Biochemist: Which surface of the target does this nanobody cover?

Structural biologist: It lies across the strands and adjoining loops of a DUF3024 domain-containing protein from Streptococcus, where hydrophobic and charged side chains mingle. Structures and binding outcomes alike are computed predictions, not measurements.

Biochemist: The target sequence is: MLEVEKKIALVKSWIENLEFSSGKLNIKYIIDKKNCLEVEISKSNLIWSVLVNSPDFAPYRNVWIEVLDLDNIDNYYILSWGDDISTIEDDIINKLNETIILLLK

The starting nanobody, numbered sequentially rather than by an antibody scheme, is: QVQLVETGGGLVQAGGSLRLSCAASGRSLSELSIAWFRQAPGTEREFVALINRVGRTQYADSVKGRFVISRDNDKNMAYLQMNSLKSEDTAIYYCGATSGYIGNPEGSGARFVYWGQGTQVTVSS

Modelled complex:
């Protein structure tokens, strides 16, 4: 199994647990493929998104998480995080948990 | 899904200008962040310019003041106006796009999902 496919499975499992436990989040699968996952979750003015991909020119950078506040007059990003070659699976899970809290408040 | 096609590359003398175009199909450019990257032989693909999903622009320091990124949502086109070209600007230029909002395009382009095939720009002295 390719590294990106393992990360996609990890993130999908996390999203499924979130759906089961929360039930009230608006979750949209923008891309749902074997080698690319993109999901947006919205609540009120906040957009949380994750991209899992393996670009040919940077295959070690697989996971991107962003949170945006649509009510900000400048429409600024609240945060942006990406993995790197040193990132382990627990780091990804921890970042998913840390970032989704902004929507669950 | 999204297809991107670059045009407008060519041979130009130093000090000259070119305008690159990126035609998009499949989705509206208004829903995407669009960036130009370039790659010279033996180098990594490097960031040139970004116009993000909400219209904010960013430029690499090496092109700031000389290049202007723009888009025309009615035509579903993005553009890169390149002025005061230098031999160092010689590269294949790629248009990249993603649904994500991009705050800091750090140079590698890993956040971009959709890519064109590239257009060659050659600047001669």
């Amino acid at each position: 199994m390719l590294e990106v496919e393992k990360k996609i499975a990890l993130v999908k499992s996390w999203i499924e647990n979130l759906e089961f436990s929360s039930g009230k989040l608006n979750i949209k699968y923008i891309i749902d493929k074997k080698n690319c996952l993109e999901v947006e979750i919205s609540k009120s003015n906040l957009i949380w998104s994750v991209l899992v991909n393996s670009p040919d020119f940077a295959p070690y950078r697989n996971v991107w998480i962003e949170v945006l506040d649509l009510d900000n007059i400048d429409n600024y990003y609240i945060l942006s995080w990406g993995d790197d070659i040193s990132t382990i699976e627990d780091d990804i899970i921890n970042k998913l948990n840390e970032t989704i809290i902004l929507l669950l408040k | 899904q999204v297809q991107l096609v670059e045009t407008g590359g060519g041979l130009v003398q130093a000090g000259g200008s070119l305008r690159l175009s990126c035609a998009a199909s499949g989705r509206s450019l208004s829903e995407l962040s669009i960036a130009w990257f370039r790659q010279a032989p033996g180098t990594e693909r490097e960031f040139v310019a970004l116009i993000n999903r909400v219209g904010r622009t960013q430029y690499a320091d090496s092109v700031k003041g000389r290049f202007v990124i723009s888009r025309d949502n009615d035509k579903n086109m993005a553009y890169l106006q390149m002025n005061s070209l230098k031999s160092e600007d010689t590269a294949i230029y790629y248009c990249g796009a993603t649904s994500g909002y991009i705050g800091n395009p750090e140079g590698s382009g890993a956040r971009f999902v959709y890519w064109g095939q590239g257009t060659q720009v050659t600047v001669s002295s």

What does p.Gly100Lys do in the binder's CDR3?

Structural biologist: Gly100 only grazes target Glu38 and Glu66. Predicted binding is greatly reduced, and no reliable pose emerges. Despite the nearby acids, lysine may be too long or too polar to fit.

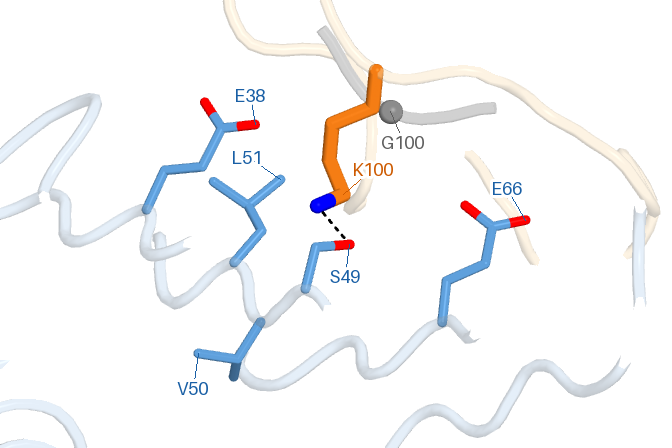
The p.Gly100Lys site, with old residue gray, new orange and target residues blue, including Glu38, Leu51 and Glu66. These views use one predicted model apiece and draw its polar contacts as dashes; some don't hold up in repeat predictions, and the text doesn't count them.

Biochemist: And p.Tyr101Glu?

Structural biologist: Tyr101 rests against target Leu68 and makes a backbone hydrogen bond to Tyr77. The modelled interaction gets much weaker, with no dependable placement. A carboxylate probably substitutes poorly for a ring beside leucine.

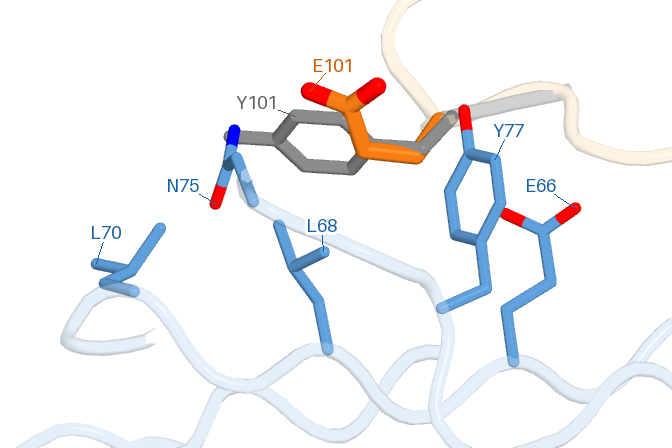
The p.Tyr101Glu variant overlaid on the parent pose, near target Glu66, Leu68 and Tyr77.

Biochemist: What about combining p.Arg53Tyr, p.Tyr101Phe, p.Gly109Glu and p.Phe112Leu?

Structural biologist: Arg53 in CDR2 forms a salt bridge with target Glu40, Tyr101 meets Leu68, and Gly109 and Phe112 brush Phe57 and Asn53 respectively. Predicted binding is reduced and the pose uncertain. Losing the salt bridge may contribute, but this trial cannot isolate it.

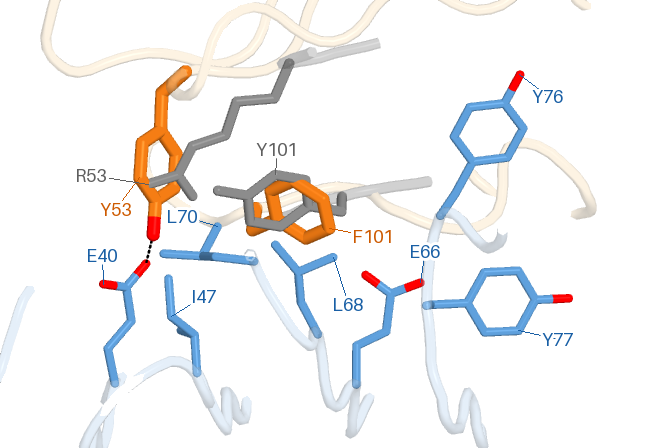
Mutations p.Tyr101Phe and p.Arg53Tyr, with target Glu40, Leu68 and Tyr76.

Biochemist: How do p.Asn52Met, p.Ser108Tyr, p.Val113Asp and p.Tyr114Ala fare?

Structural biologist: Val113 sits against target Leu51. Ser108 skims Phe57 and Arg61, Tyr114 skims Ile31, and Asn52 has no steady partner. The modelled interaction gets far weaker, leaving no trustworthy pose. Placing a charge against Leu51 is one plausible cost.

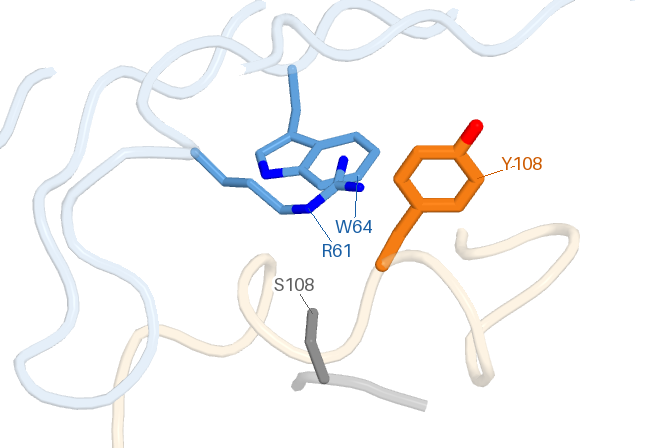
Mutation p.Ser108Tyr overlaid on the parent pose, beside target Arg61 and Trp64.

Biochemist: And p.Ile102Phe, p.Gly103Asn, p.Phe112Tyr and p.Tyr114Asn?

Structural biologist: Ile102 makes a backbone hydrogen bond to target Tyr77; the others lightly touch Tyr77, Asn53 and Ile31, in that order. Here predicted binding is reduced. Extra bulk might distort CDR3, but there is no reliable pose to show it.

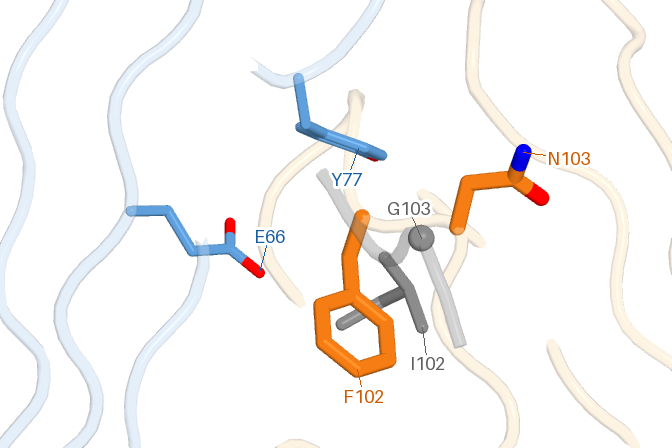
Mutations p.Gly103Asn and p.Ile102Phe overlaid on the parent pose, near target Glu66 and Tyr77.

Biochemist: What does p.Arg111Gln do?

Structural biologist: Arg111 lies against target Trp64. Predicted binding is improved, and this becomes the parent sequence. Glutamine keeps that contact, while binder Ser99 gains packing against Ile30 and binder Glu106 against Trp64. A neutral, polar side chain may suit a spot near the target's positive Arg61.

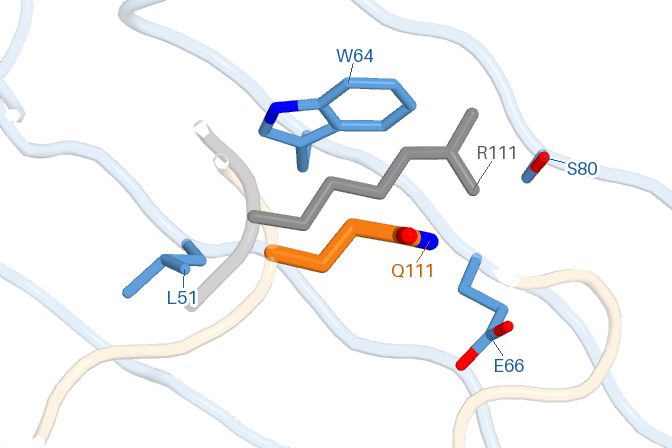
Mutation p.Arg111Gln, with target Leu51, Trp64 and Glu66.

Biochemist: And p.Ile102Val on that parent?

Structural biologist: Ile102 now makes backbone hydrogen bonds to target Glu66 and Tyr76. Predicted binding is essentially unchanged, so isoleucine stays. Valine retains the Glu66 bond, suggesting that the backbone matters more than the missing carbon.

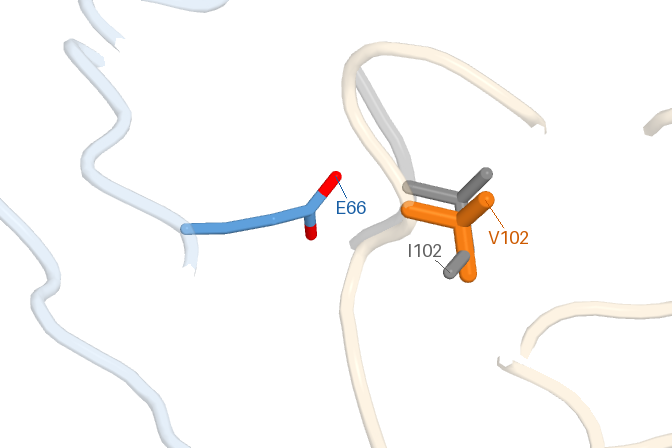
Mutation p.Ile102Val beside target Glu66.

Biochemist: What about p.Asn52Asp, p.Ser99Asp, p.Gly109Arg and p.Ala110Ile?

Structural biologist: In this parent, Asn52 hydrogen-bonds to target Tyr76, Ser99 meets Ile30, Gly109 brushes Phe57 and Ala110 rests on Arg61. The modelled interaction gets much weaker, with no settled pose. New charges or crowding could be responsible.

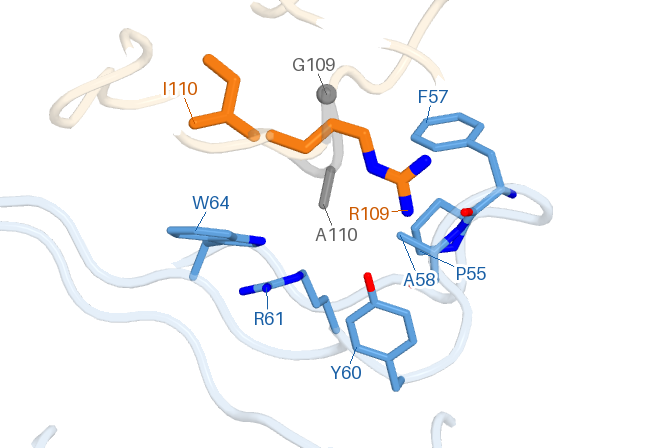
Mutations p.Ala110Ile and p.Gly109Arg overlaid on the parent pose, near target Phe57, Arg61 and Trp64.

Biochemist: And p.Arg27Ile, p.Arg53Pro, p.Ile102Gly and p.Phe112Met?

Structural biologist: Arg27 in CDR1 and Phe112 just reach target Ile30 and Asn53, while Arg53 pairs with Glu40 and Ile102 bonds to Glu66 and Tyr76. Predicted binding is sharply reduced, and the placement is unreliable. Proline removes the charge partner for Glu40, and glycine may loosen CDR3.

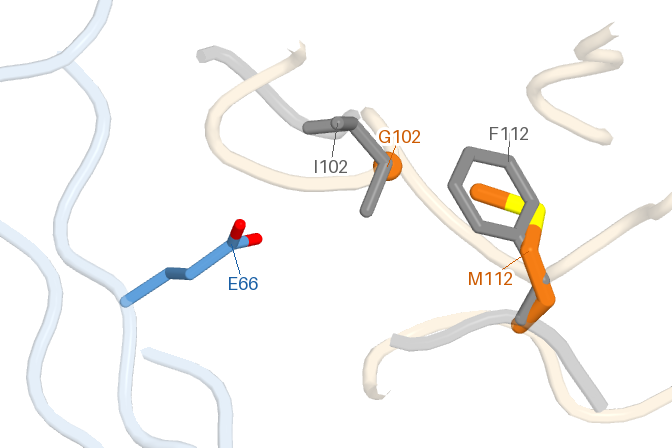
Mutations p.Ile102Gly and p.Phe112Met, with target Glu66.

Biochemist: How about p.Asn52Tyr, p.Tyr101Asn, p.Ser108Phe and p.Gln111Leu?

Structural biologist: Tyr101 nestles against target Ile47, Leu68 and Leu70. Asn52 bonds to Tyr76, Gln111 meets Trp64, and Ser108 skims the Phe57 loop. The modelled interaction gets far weaker, without a convincing pose. Losing tyrosine's hydrophobic packing is one possible cause.

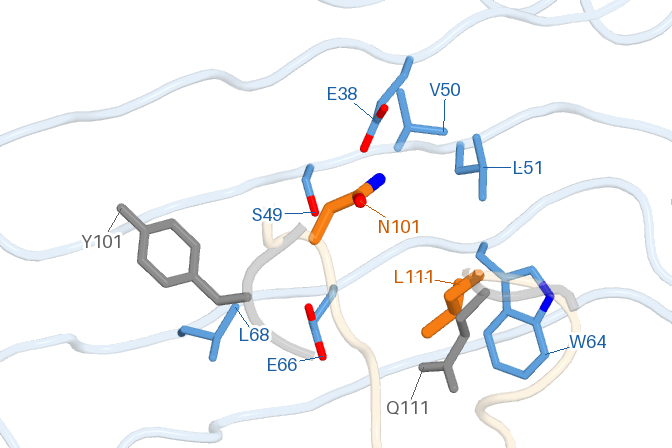
Mutations p.Tyr101Asn and p.Gln111Leu overlaid on the parent pose, near target Leu51, Trp64 and Leu68.

Biochemist: What does p.Ser99Arg do?

Structural biologist: Ser99 contacts target Ile30. With arginine, predicted binding is reduced. The contact survives, but the new charge approaches target Lys28, probably causing repulsion.

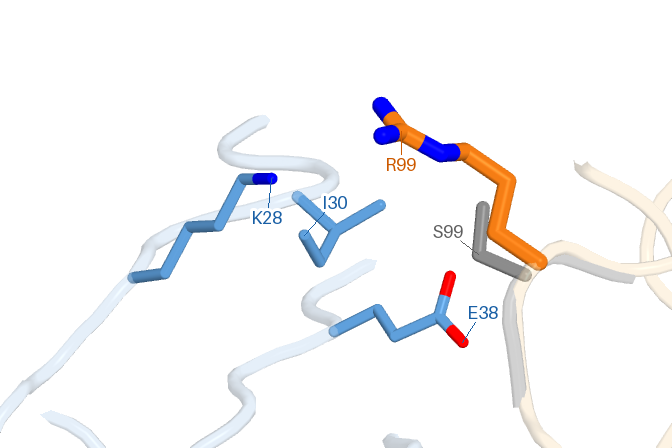
Mutation p.Ser99Arg, with target Lys28, Ile30 and Glu38.

Biochemist: And p.Val113Lys?

Structural biologist: Val113 fits against target Ile31 and Leu51. The modelled interaction gets much weaker. Lysine touches Ile31 and Cys36 but leaves Leu51, and binder Ser99 loses Ile30, although binder Arg56 gains a hydrogen bond to the Asn72 backbone. This hydrophobic patch seems to tolerate charge poorly.

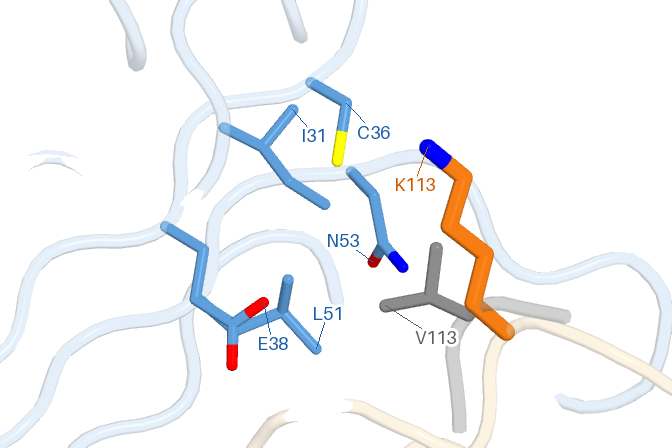
Mutation p.Val113Lys among target Ile31, Cys36 and Leu51.

Biochemist: What about p.Ala110Leu?

Structural biologist: Ala110 rests on target Arg61. Predicted binding is reduced. Leucine keeps that contact, but binder Ser99 loses Ile30 and Ile102 loses its backbone bond to Glu66, so the bulk may displace CDR3.

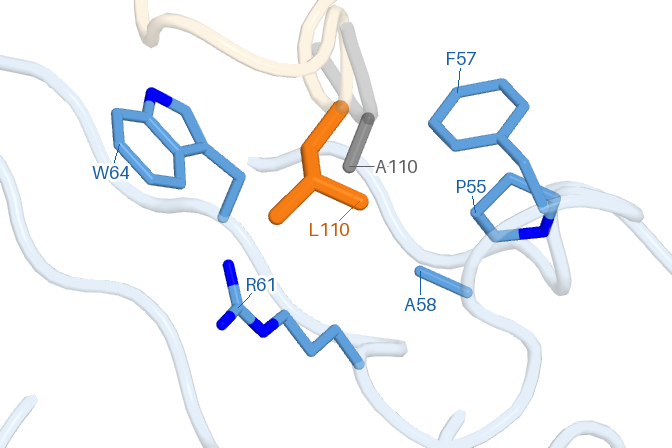
Mutation p.Ala110Leu near target Phe57, Arg61 and Trp64.

Biochemist: And p.Gln111Ile?

Structural biologist: Gln111 lies against target Trp64. Predicted binding is greatly reduced, with no dependable pose. Removing arginine's charge is apparently not enough; glutamine's polarity or unbranched shape probably matters too.

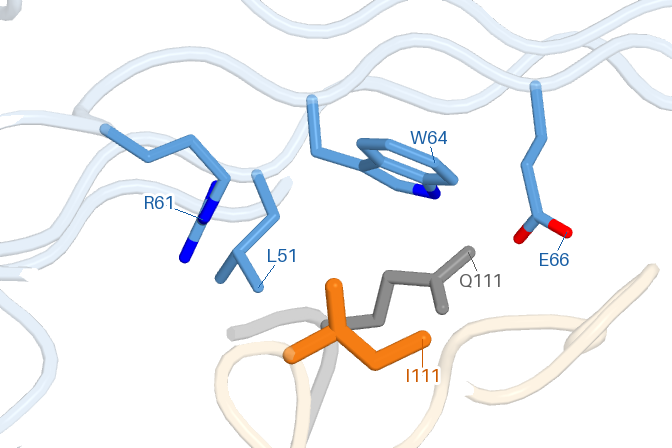
Mutation p.Gln111Ile, with target Arg61, Trp64 and Glu66.

Biochemist: How do p.Gly100Leu, p.Ile102Leu, p.Glu106Asp and p.Ala110Gly fare?

Structural biologist: Gly100 makes a backbone hydrogen bond to target Glu38, as Ile102 does to Glu66 and Tyr76. Glu106 forms a salt bridge with Arg61 and touches Trp64, and Ala110 meets Arg61. The modelled interaction gets stronger, and all four mutations enter the parent sequence.

Leu100 now packs against target Leu51, Trp64 and Glu66. Asp106 keeps glutamate's contacts, and Gly110 makes a backbone bond to Asn53. Leu102 retains the backbone bond to Glu66, while binder Tyr101 gains one and Gly103 loses one; Ser99 loses its Ile30 packing. Leucine plausibly fills hydrophobic space that glycine leaves empty and lysine suits poorly, though no single mutation can take the credit.

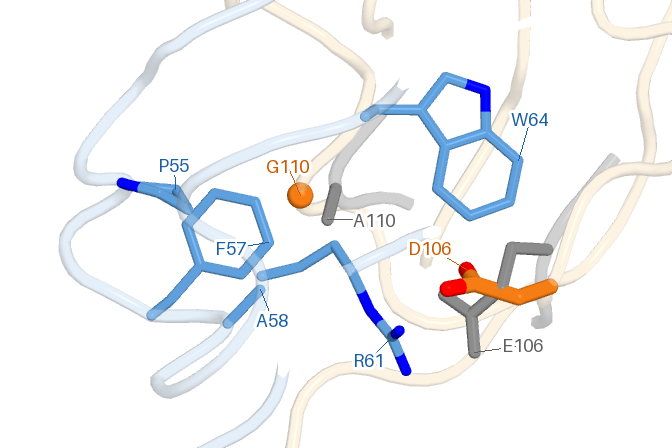
Mutations p.Ala110Gly and p.Glu106Asp near target Phe57, Arg61 and Trp64.

Biochemist: What about p.Leu100Pro, p.Gly103Pro, p.Ser108Gly and p.Val113Leu?

Structural biologist: Leu100 has that new packing, and Val113 meets target Ile31, Cys36 and Leu51. Gly103 brushes Glu66, Leu68, Tyr76 and Tyr77, and Ser108 brushes Ala58. Predicted binding is sharply reduced and the pose unresolved. The prolines may bend the backbone that bonds to Glu66.

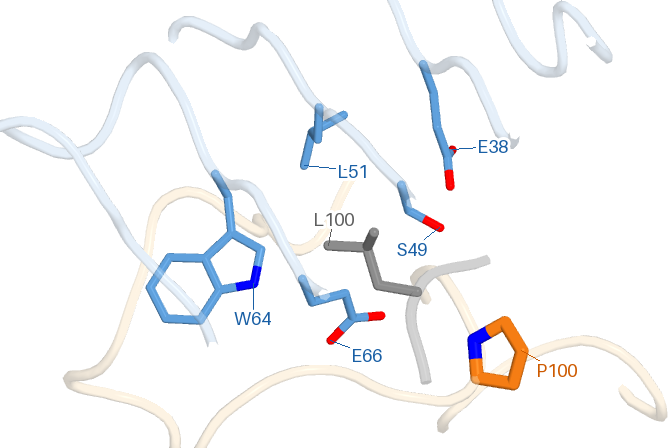
Mutation p.Leu100Pro overlaid on the parent pose, near target Leu51, Trp64 and Glu66.

Biochemist: And p.Ser99Ala, p.Leu100Ala, p.Gly103Pro and p.Ser108Asp?

Structural biologist: Ser99 now only grazes target Ile30 and Glu38; the others sit as just described. The modelled interaction gets far weaker, with no credible placement. Shortening Leu100 or stiffening position 103 could explain it.

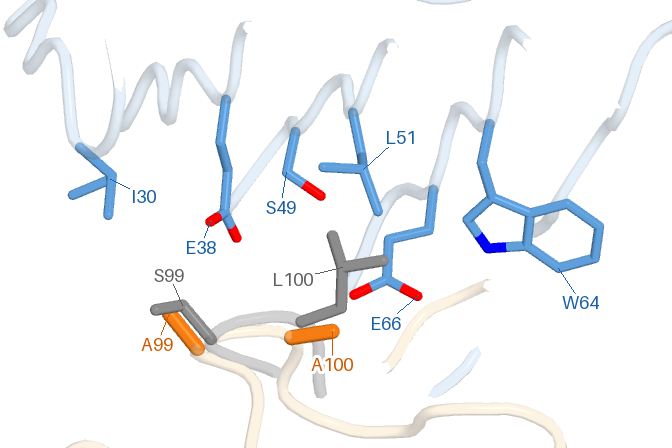
Mutations p.Leu100Ala and p.Ser99Ala, with target Ile30, Leu51 and Trp64.

Biochemist: Which design comes out best overall?

Structural biologist: The one carrying p.Gly100Leu, p.Ile102Leu, p.Glu106Asp, p.Ala110Gly and p.Arg111Gln. Its predicted binding is greatly improved over the start, with moderate confidence in the interface.

Its sequence is: QVQLVETGGGLVQAGGSLRLSCAASGRSLSELSIAWFRQAPGTEREFVALINRVGRTQYADSVKGRFVISRDNDKNMAYLQMNSLKSEDTAIYYCGATSLYLGNPDGSGGQFVYWGQGTQVTVSS

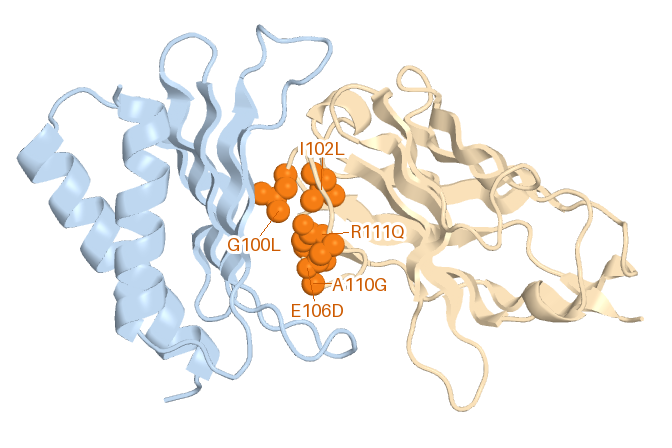
The whole complex, with target pale blue, binder pale orange and side chains differing from the start as orange spheres.

Biochemist: So what does this target want from a binder?

Structural biologist: The predictions favor hydrophobic CDR3 side chains over its strands: Leu100 against target Leu51 and Trp64, Tyr101 against Leu68 and Leu70, and Val113 against Ile31, Cys36 and Leu51. Binder positions 101 and 102 add backbone bonds to Glu66. Alongside, they favor glutamine at 111 against Trp64, an acid at 106 facing Arg61, and a small residue at 110.

Binder Arg53 pairs with target Glu40, other CDR2 residues contact Tyr76, and framework Arg45 and Trp115 meet Phe57, though no trial isolates these contacts. The predictions argue against lysine at 100 or 113, arginine at 99, glutamate at 101, leucine at 110, isoleucine at 111 and, less certainly, prolines within CDR3.